# Reading an antibody interface on a Roadblock/LAMTOR2 domain protein

## The target and its site

The target is a Roadblock/LAMTOR2 domain-containing protein from Methanomicrobiales, an order of methane-producing archaea. The sequence shown may be one domain of a longer protein.

Target sequence: MLKQILNKFLILHDVQAAIVIQENGEIIQSMKSGIMIKEELQEVIATIMLDSKKTAAQFGNASLSMVFVEFSDHFLILGPVMEEFYLVVIAKNTANIGQITYEMKKNQDAIVSLL

The binder is an antibody Fv, a heavy and a light variable domain.

Starting heavy and light chains: VH: QVQLVQSGAEMKKPGSSVKVSCKASGGSFRKSSFDWVRQAPGQGLEWMGGIFVILDKTKYAEKFQGRLTITADRATNTAYMELSSLRFEDTAIYYCARDLSDLFSDIDFAYWGQGTLVTVSS VL: DIVMTQSPLSLPVTPGEPASISCRSNQSPLDSDGFSFLNWYLQRPGQSPQVLIYFNSKRAPGVPDRFSGSGSGTDFTLKISRVEAEDVGVYYCMQASVTTYTFGPGTKVDIK

Co-folded model of the target and the binder:
């Protein structure tokens, strides 16, 4: 089940949400701990991903790997899992980004198999 | 307020099939997972399988693969299970259970139907 | 295959006293495919099951704080700090994995 893969992120230190979102902004599955995710966030995430893909195209790069957005007290870490689908992790700025990105890469194929 | 209402009790003969419905109200049907859990007389709970509606993805316990089909109808907000090649040991109460896959819910089997008794006898 | 066990299978209780139910899985903690989370459900006599605890230790909405869940890996515990008459029923643990849901055999809690 997709939610159980996402739950692997919630056990990581200071991770507050893990989300699979479609390019059109539709959230497919989200798991959270102690944070409320507003619907406006899905449109913002979709915009970030589209603009990041445009940016990557300017360098002749065939693929986007990861996008990091840091707020004053939080990170958003976004990565494509397959065409039209993205994995988003929301964490406090004290989180271990390296551990999060490792788990995102490690679980990518499992997520793809459930989409 | 989420509610799950199941179809009525069924009397079936061995070798036949049964289709049980689970009509959902409240919440987003499309964003939900629906799972089927059965309980034989005097026995514990047994997970059979489920459907994640938004992706139209089904998962079945190995024991039921080949006999169990789970579907969902977005037009009527109804989940279904169909169990074929019925045996006497399939006599049980069949429950539907609903997870919510919305922005605010992360609880497996958060809501349960009232159960549907299926009796297999000759 | 994942196998869940519960101990005890039958638990007579006196109202006002604490109760404890153990749940164990045979799943290997070193295998990522064996990674899982544990939930607890209560089935009162003649009723459908209801969720008490999810994600190992979180109380579902409306569940009194006398219920608590703990544990990790393969060994989990449900505790009731002070049993009340309405707590009678069968308590099931359930392992939620990437591929399957597996219930324990149940623990019947009844008043002495």
């Amino acid at each position: 089940m997709l939610k159980q893969i996402l739950n692997k992120f919630l056990i990581l230190h200071d991770v507050q949400a893990a989300i699979v979102i479609q390019e059109n902004g539709e959230i497919i599955q989200s798991m959270k701990s102690g944070i409320m995710i507003k619907e406006e966030l899905q449109e913002v995430i979709a915009t970030i991903m589209l603009d990041s893909k445009k940016t990557a195209a300017q360098f002749g790069n065939a693929s986007l790997s990861m996008v990091f957005v840091e707020f004053s007290d939080h990170f958003l870490i976004l990565g494509p899992v397959m065409e039209e689908f993205y994995l988003v992790v929301i964490a406090k700025n004290t989180a271990n980004i390296g551990q999060i990105t490792y788990e995102m890469k490690k679980n990518q194929d499992a997520i793809v198999s459930l989409l | 307020q989420v509610q799950l209402v199941q179809s009525g009790a069924e009397m079936k003969k061995p070798g036949s099939s049964v289709k049980v419905s689970c009509k959902a109200s409240g919440g987003s049907f499309r964003k939900s997972s629906f799972d089927w859990v059965r309980q034989a007389p005097g026995q514990g709970l047994e997970w059979m399988g489920g459907i994640f509606v938004i992706l139209d993805k089904t998962k079945y316990a190995e024991k039921f693969q080949g006999r169990l089909t789970i579907t969902a109808d977005r037009a009527t907000n109804t989940a279904y299970m169909e169990l074929s090649s019925l045996r006497f040991e399939d006599t049980a109460i069949y429950y539907c259970a609903r997870d919510l896959s919305d922005l605010f819910s992360d609880i497996d089997f958060a809501y349960w139907g009232q159960g549907t008794l299926v009796t297999v006898s000759s | 295959d994942i196998v869940m066990t519960q101990s005890p299978l039958s638990l007579p209780v006196t109202p006002g006293e604490p109760a404890s139910i153990s749940c164990r899985s045979n799943q290997s903690p070193l295998d990522s495919d064996g990674f899982s989370f544990l939930n607890w459900y209560l089935q009162r006599p003649g009723q459908s099951p209801q969720v008490l605890i999810y994600f190992n230790s979180k109380r579902a909405p409306g569940v009194p704080d006398r219920f608590s869940g703990s544990g990790s890996g393969t060994d989990f515990t449900l505790k009731i700090s002070r049993v009340e008459a309405e707590d009678v029923g069968v308590y099931y643990c359930m392992q939620a994995s990437v591929t399957t849901y597996t219930f324990g055999p149940g623990t019947k809690v009844d008043i002495k």

Residues are numbered sequentially along each chain as shown, not by an antibody scheme. Structures and outcomes here are all computed, not measured: they are a model's likely but unverified predictions.

The site combines the target's first helix (Lys3 to Ile11), the strand from Ile28 to Lys32, the loops beside that strand, and the chain's last residues. It is greasy in places, with Met1, Ile11, Ile28 and Met31, but dotted with lysines. In the starting model, heavy Asp99 and Asp108 form salt bridges with target Lys3, heavy CDR-H2 lies over Ile28 and Leu115, and light Phe35, Phe37 and Phe55 line the first helix.

Each mutant below is compared with the parent sequence, meaning the best design so far. Its substitutions carry forward only if it becomes the new parent.

## Heavy I54W and heavy L103M

Problem: Heavy Ile54, in CDR-H2, packs against target Ile28. Heavy Leu103, in CDR-H3, only grazes Lys32 and Ile37. Does pairing I54W with L103M leave binding intact?

Solution: No, it is predicted to impair binding severely, and the parent sequence stays. The model cannot place either new side chain reliably, so contacts offer no explanation. One possibility is that tryptophan is too bulky for the spot isoleucine fills.

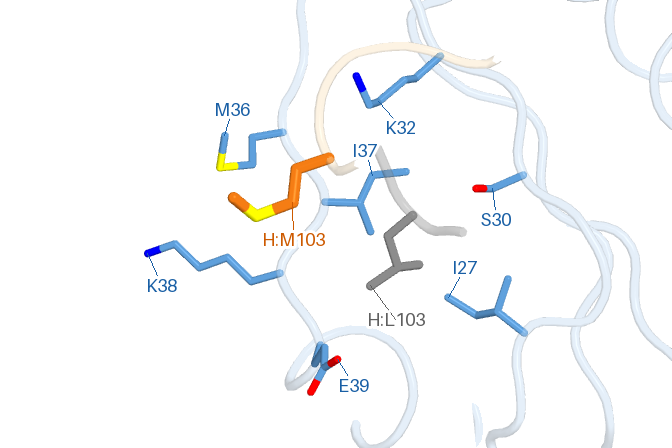
Heavy L103M laid onto the earlier design's pose, near target Ile27, Ser30, Lys32 and Ile37; old side chain gray, new one orange, target residues blue. Dashes in these pictures mark polar contacts in a single prediction; only those that persist from model to model count as bonds in the text.

## Heavy D102E and light Y101L

Problem: Heavy Asp102, in CDR-H3, makes a hydrogen bond to target Ser30 through its own backbone. Light Tyr101, in CDR-L3, packs on Met1. Is binding to the target enhanced by the D102E and Y101L variant?

Solution: No, it is predicted to be diminished, by a clear margin, and the parent sequence stays. Neither new residue has a dependable position in the model. Leucine lacks the aromatic ring that tyrosine lays against Met1, which may contribute, but the two substitutions cannot be separated.

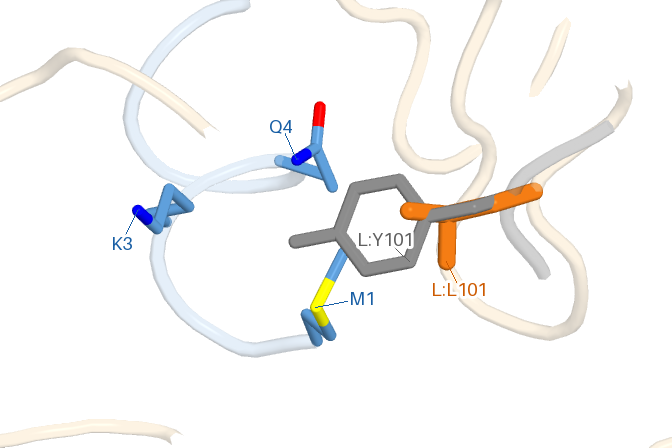
Light Y101L, with target Met1, Lys3 and Gln4.

## Heavy I54L and heavy K57I

Problem: Both positions are in CDR-H2. Heavy Ile54 packs on target Ile28, while the side chain of heavy Lys57 hydrogen-bonds to the backbone of Leu115 and packs against that residue. What's the likely effect of I54L with K57I?

Solution: Likely a large loss in binding, so the parent sequence stays. The new contacts cannot be read with confidence. Isoleucine's side chain cannot hydrogen-bond, so losing the lysine's bond to Leu115 is a plausible cause, though I54L may share the blame.

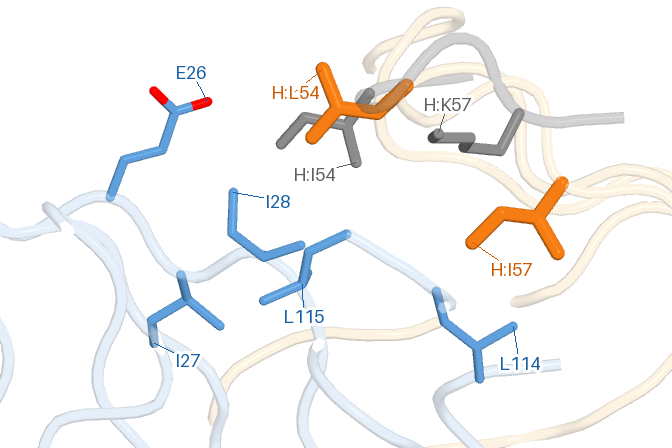
Heavy K57I and I54L, with target Glu26, Ile27, Ile28, Leu114 and Leu115.

## Heavy D106E and light F37W

Problem: Heavy Asp106, in CDR-H3, packs on target Met31. Light Phe37, in CDR-L1, packs on Asn7 and Ile11 of the first helix. Could you give me your best estimate of whether D106E plus F37W strengthens, weakens or preserves binding to the target?

Solution: Strengthens, by this computed estimate, and both substitutions carry forward. Heavy Glu106 still packs on Met31. Light Trp37 now covers Gln4, Asn7, Lys8 and Ile11, and its side chain hydrogen-bonds to the backbone of Gln4. Light Phe55 also gains contact with Lys3 and Met31. Tryptophan's larger, hydrogen-bonding ring probably suits this helix, although the pair was modelled together.

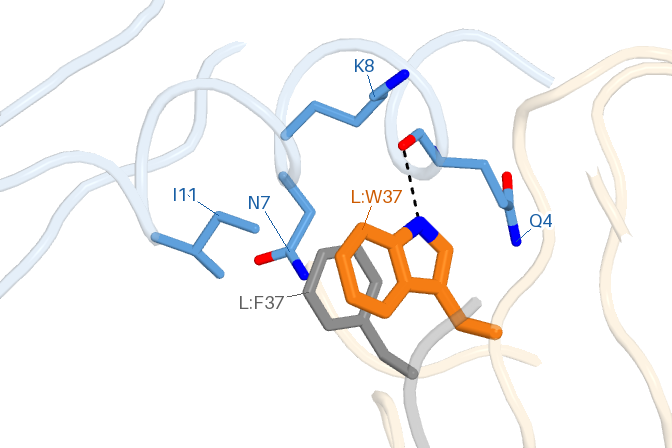
Light F37W, with target Gln4, Asn7, Lys8 and Ile11.

## Heavy K31R and light F55P

Problem: Heavy Lys31, in CDR-H1, sits at the margin, just brushing target Glu26 and Ile27. Light Phe55, in CDR-L2, packs on Lys3, Asn7 and Met31. I'm sorry to bother you, but could you say whether K31R with F55P is a favourable change for binding the target?

Solution: No, it is predicted to be strongly unfavourable, and the parent sequence stays. Heavy Arg31 brushes the same two residues as before, whereas light Pro55 keeps no lasting contact with the target. The likelier culprit is the lost aromatic ring, though neither substitution was modelled alone.

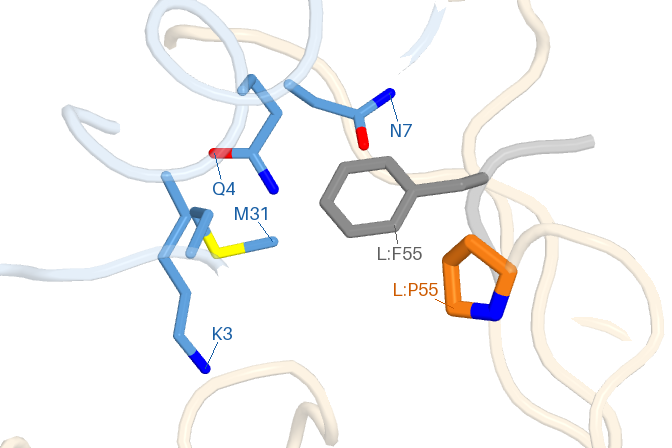
Light F55P, with target Lys3, Gln4, Asn7 and Met31.

## Heavy R30H and light F35E

Problem: Heavy Arg30, in CDR-H1, forms a salt bridge with target Glu26. Light Phe35, in CDR-L1, packs on Lys8. In terms of binding, is the R30H and F35E variant an improvement or a regression over the parent sequence?

Solution: Neither; it is predicted to perform on par, and the parent sequence stays. Heavy His30 merely skims Glu26, while light Glu35 still packs on Lys8. Heavy Glu106 picks up a hydrogen bond to the backbone of Lys32, but heavy Ser105 loses its backbone bond to Lys3. Glutamate's negative charge beside a lysine may help offset the lost ring.

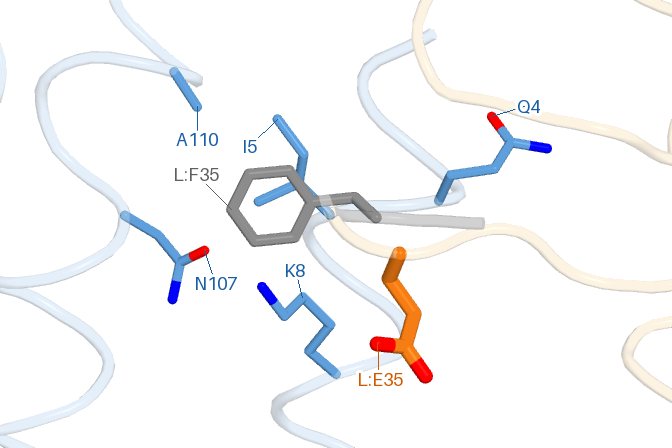
Light F35E, with target Gln4, Ile5, Lys8, Asn107 and Ala110.

## Heavy K31Y and light W37H

Problem: Heavy Lys31 still only brushes target Glu26 and Ile27. Light Trp37 covers Gln4, Asn7, Lys8 and Ile11 and hydrogen-bonds to the backbone of Gln4. Does combining K31Y with W37H leave binding intact?

Solution: No, the model expects it to impair binding badly, and the parent sequence stays. The predicted pose is too uncertain to show what the new residues touch. Histidine is much smaller than tryptophan and probably covers less of the helix, but K31Y cannot be excluded as a contributor.

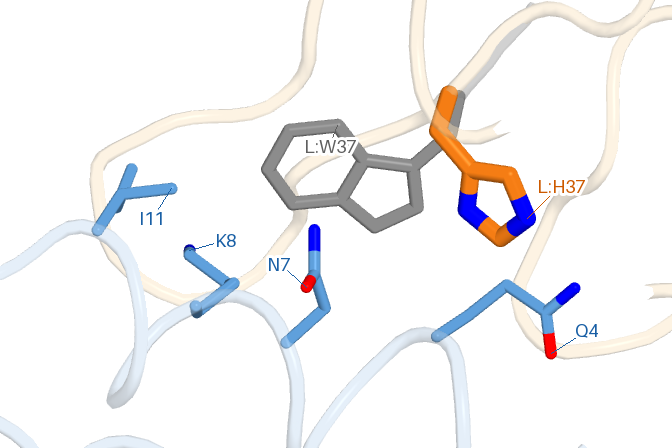
Light W37H laid onto the earlier design's pose, with target Gln4, Asn7, Lys8 and Ile11.

## Light F55I and light Y101A

Problem: Light Phe55 packs on target Lys3, Asn7 and Met31, and light Tyr101 packs on Met1. Is binding to the target enhanced by the F55I and Y101A variant?

Solution: No, it is predicted to be greatly diminished, and the parent sequence stays. Light Ile55 finds no stable partner, and light Ala101 hardly reaches Met1. The hydrogen bonds from heavy Asp108 and light Trp37 to Gln4 vanish too. Removing two aromatic rings at once probably strips away contact area, and the shares cannot be divided.

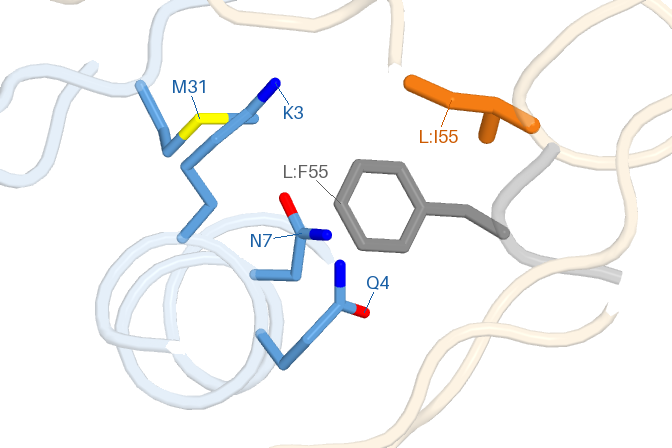
Light F55I, with target Lys3, Gln4, Asn7 and Met31.

## Light F35Y and light K58R

Problem: Light Phe35 packs on target Lys8, and light Lys58, in CDR-L2, comes only marginally close to Asn7. What's the likely effect of F35Y with K58R?

Solution: Likely a clear gain in binding, and both substitutions carry forward. Light Tyr35 now packs on Gln4, Ile5, Lys8, Asn107 and Ala110 and hydrogen-bonds to Asn107. Light Arg58 hydrogen-bonds to Asn7. Polar groups that can pair with these asparagines are the probable benefit, with credit shared between the two.

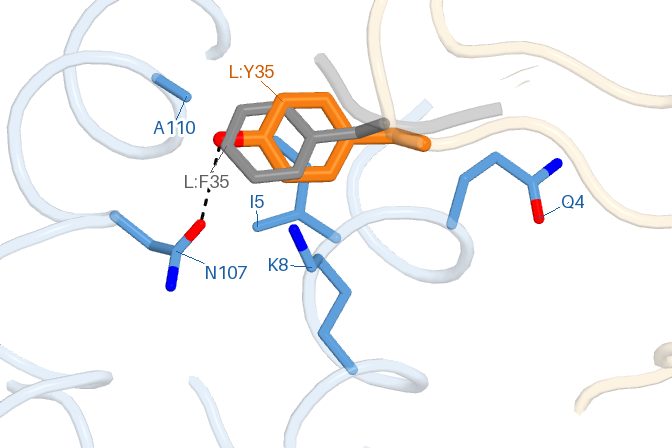
Light F35Y, with target Gln4, Ile5, Lys8, Asn107 and Ala110.

## Heavy L103P and heavy F109E

Problem: Heavy Leu103 packs on target Ile27. Heavy Phe109, also in CDR-H3, has no settled contact with the target. Could you give me your best estimate of whether L103P plus F109E strengthens, weakens or preserves binding to the target?

Solution: Strengthens, by this modelled estimate, and both substitutions carry forward. Heavy Pro103 stays on Ile27 and its backbone hydrogen-bonds to Lys32; heavy Glu109 still touches nothing steadily. Heavy Phe104 now reaches Lys38 and Glu39, while heavy Asp108 loses its bond to Gln4. Proline's rigidity may help hold the loop, but the pair shares the credit.

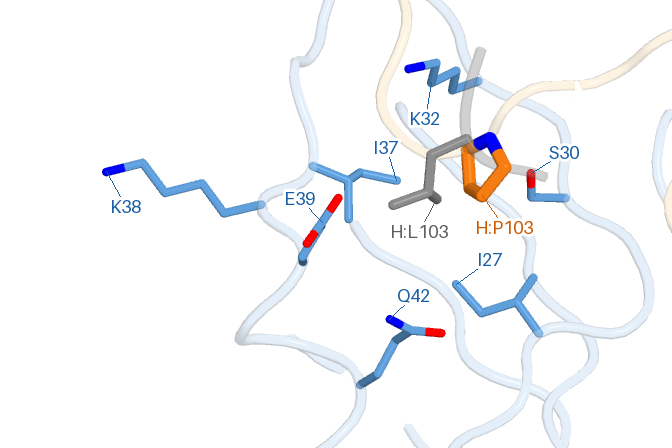
Heavy L103P, with target Ile27, Ser30, Lys32, Ile37, Lys38, Glu39 and Gln42.

## Light F55R and light R58Y

Problem: Light Phe55 packs on target Lys3, Asn7 and Met31, and light Arg58 hydrogen-bonds to Asn7. I'm sorry to bother you, but could you say whether F55R with R58Y is a favourable change for binding the target?

Solution: No, it is predicted to be highly unfavourable, and the parent sequence stays. Light Arg55 keeps only Met31, and light Tyr58 holds no stable contact. Light Tyr35 also loses its bond to Asn107, though light Asp33 gains a salt bridge with Lys8. Placing a positive charge near Lys3 is probably unhelpful, on top of the lost contacts.

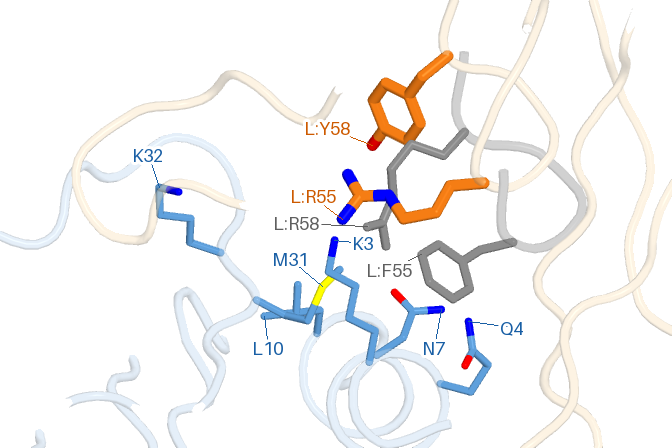
Light F55R and R58Y, with target Lys3, Gln4, Asn7, Leu10, Met31 and Lys32.

## Light W37F and light S97T

Problem: Light Trp37 packs on target Gln4, Asn7, Lys8 and Ile11 and hydrogen-bonds to the backbone of Gln4. Light Ser97, in CDR-L3, lies at the fringe near Met1 and Gln4. In terms of binding, is the W37F and S97T variant an improvement or a regression over the parent sequence?

Solution: A regression, and a large one by prediction, so the parent sequence stays. Light Phe37 packs only on Asn7, and light Thr97 just skims Met1. Light Tyr35 loses its bond to Asn107 as well. Phenylalanine's smaller ring cannot replace tryptophan's hydrogen bond, a likely cause even with S97T alongside.

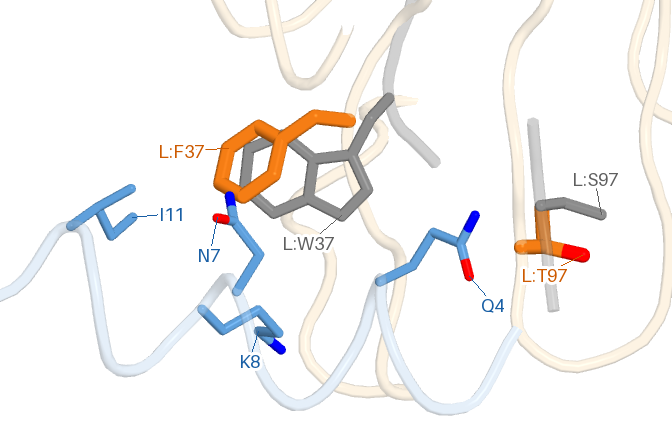
Light W37F and S97T, with target Gln4, Asn7, Lys8 and Ile11.

## Light G34E and light Y101F

Problem: Light Gly34, in CDR-L1, hydrogen-bonds to target Lys8 through its backbone. Light Tyr101 now makes only slight contact with Met1 and Gln4. Does joining G34E to Y101F leave binding intact?

Solution: Yes, it is predicted to be essentially untouched, and the parent sequence stays. Light Glu34 keeps the backbone bond and adds a salt bridge with Lys106, while light Phe101 packs on Met1. A salt bridge at the surface may add little because both charges must give up water.

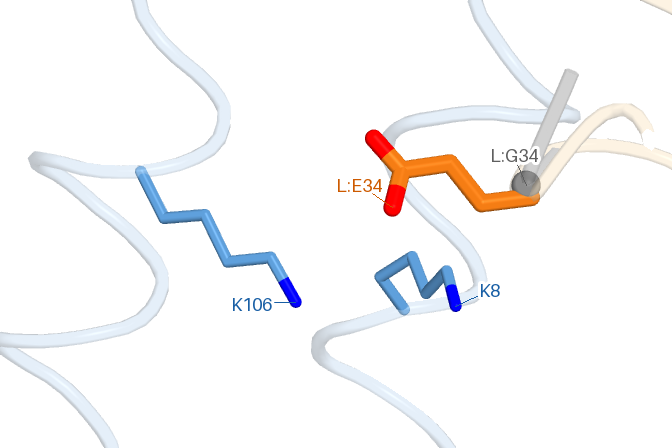
Light G34E, with target Lys8 and Lys106.

## Heavy R30N and light Y101F

Problem: Heavy Arg30 forms its salt bridge with target Glu26, and light Tyr101 lies lightly against Met1 and Gln4. Is binding to the target enhanced by the R30N and Y101F variant?

Solution: No, it is predicted to be essentially unaltered, and the parent sequence stays. Heavy Asn30 has no lasting contact, since it lacks the charge to pair with Glu26. Light Phe101 packs on Met1, which may compensate, or the salt bridge may simply matter little.

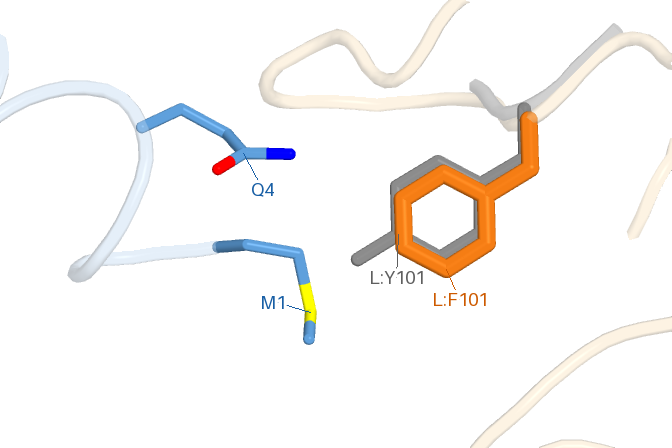
Light Y101F, with target Met1 and Gln4.

## Heavy P103Y and light Y35V

Problem: Heavy Pro103 packs on target Ile27, with a backbone hydrogen bond to Lys32. Light Tyr35 packs on Gln4, Ile5, Lys8, Asn107 and Ala110 and hydrogen-bonds to Asn107. What's the likely effect of P103Y with Y35V?

Solution: Likely a clear loss in binding, so the parent sequence stays. Heavy Tyr103 keeps both earlier contacts and adds Ser30. Light Val35 retains only Gln4 and Lys8. Valine is small and cannot hydrogen-bond through its side chain, so the light-chain change looks the more probable cause.

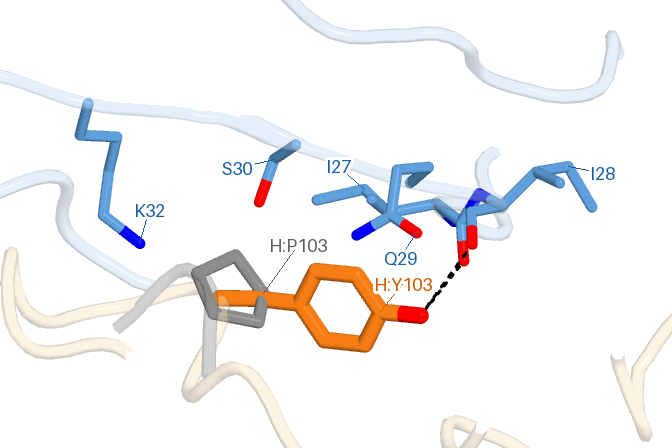
Heavy P103Y, with target Ile27, Ile28, Gln29, Ser30 and Lys32.

## Heavy E106F and light S97K

Problem: Heavy Glu106 now packs on target Met36, and light Ser97 remains at the fringe near Met1 and Gln4. Could you give me your best estimate of whether E106F plus S97K strengthens, weakens or preserves binding to the target?

Solution: Weakens, by this predicted estimate, and the parent sequence stays. Heavy Phe106 still packs on Met36, and light Lys97 remains peripheral. The backbone bond from light Gly34 to Lys8 disappears, but the contacts explain little else. Both substitutions make the binder less negative, which may matter on a lysine-rich surface.

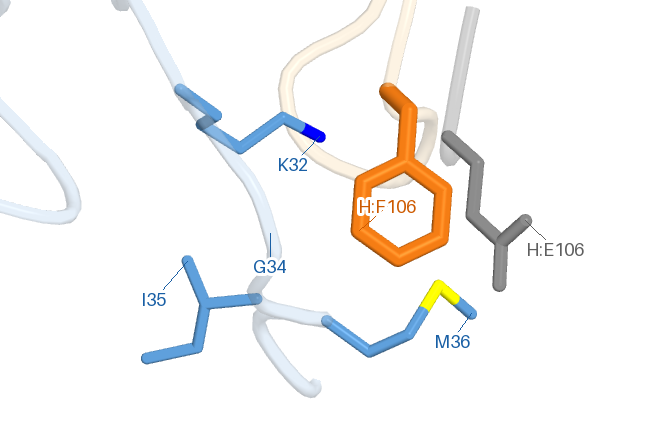
Heavy E106F, with target Lys32, Gly34, Ile35 and Met36.

## Heavy S105D and light F55T

Problem: Heavy Ser105, in CDR-H3, hydrogen-bonds to target Lys32 through its backbone. Light Phe55 packs on Lys3, Asn7 and Met31. I'm sorry to bother you, but could you say whether S105D with F55T is a favourable change for binding the target?

Solution: No, it is predicted to be very unfavourable, and the parent sequence stays. Heavy Asp105 preserves the backbone bond, but light Thr55 only grazes Asn7. Light Tyr35 also stops packing on Gln4. Threonine is small and has no ring, so the loss at light 55 is the likelier reason.

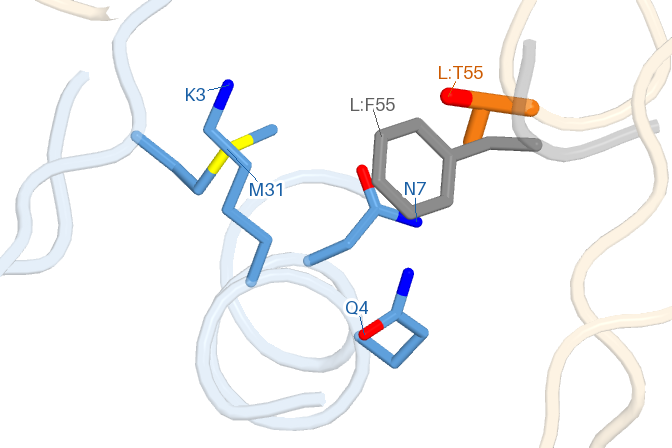
Light F55T, with target Lys3, Gln4, Asn7 and Met31.

## The best design and what this target wants

The overall best is the parent sequence left standing, which carries heavy L103P, D106E and F109E and light F35Y, F37W and K58R. It is predicted to bind far better than the starting design.

Final heavy and light chains: VH: QVQLVQSGAEMKKPGSSVKVSCKASGGSFRKSSFDWVRQAPGQGLEWMGGIFVILDKTKYAEKFQGRLTITADRATNTAYMELSSLRFEDTAIYYCARDLSDPFSEIDEAYWGQGTLVTVSS VL: DIVMTQSPLSLPVTPGEPASISCRSNQSPLDSDGYSWLNWYLQRPGQSPQVLIYFNSRRAPGVPDRFSGSGSGTDFTLKISRVEAEDVGVYYCMQASVTTYTFGPGTKVDIK

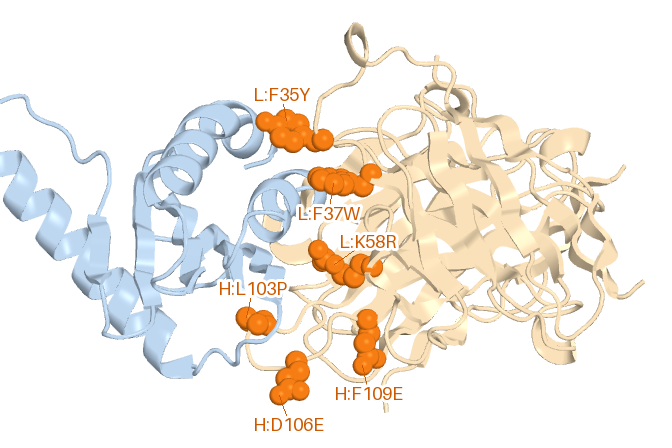
The whole final complex, target pale blue and binder pale orange, with the side chains that differ from the start as orange spheres.

The predictions favor a light chain that lays aromatic side chains along the target's first helix. Light 55 asks for phenylalanine: proline, isoleucine, arginine and threonine all coincide with large predicted losses, though each came with a partner. Light 37 favors tryptophan, which combines breadth with a hydrogen bond to Gln4; histidine and phenylalanine both accompany steep declines.

Light 35 favors tyrosine, which reaches Asn107. Valine there accompanies a loss, whereas glutamate roughly matched the earlier phenylalanine. Light 58 appears to suit arginine, facing Asn7. Light 101 seems to want an aromatic ring near Met1: phenylalanine is tolerated, while leucine and alanine appear only in weaker mutants.

On the heavy chain, Ile54 and Lys57 in CDR-H2 are best left alone, as the mutants altering them fare badly. Acidic Asp99 and Asp108 pair with Lys3 in the final model, though neither was varied. An acid at heavy 106 and proline at heavy 103 are supported only by paired changes. Heavy Arg30 looks dispensable, despite its salt bridge.

What to avoid, then, is trimming the light-chain aromatics, adding positive charge beside Lys3, or counting on an extra salt bridge at the rim to bring a gain.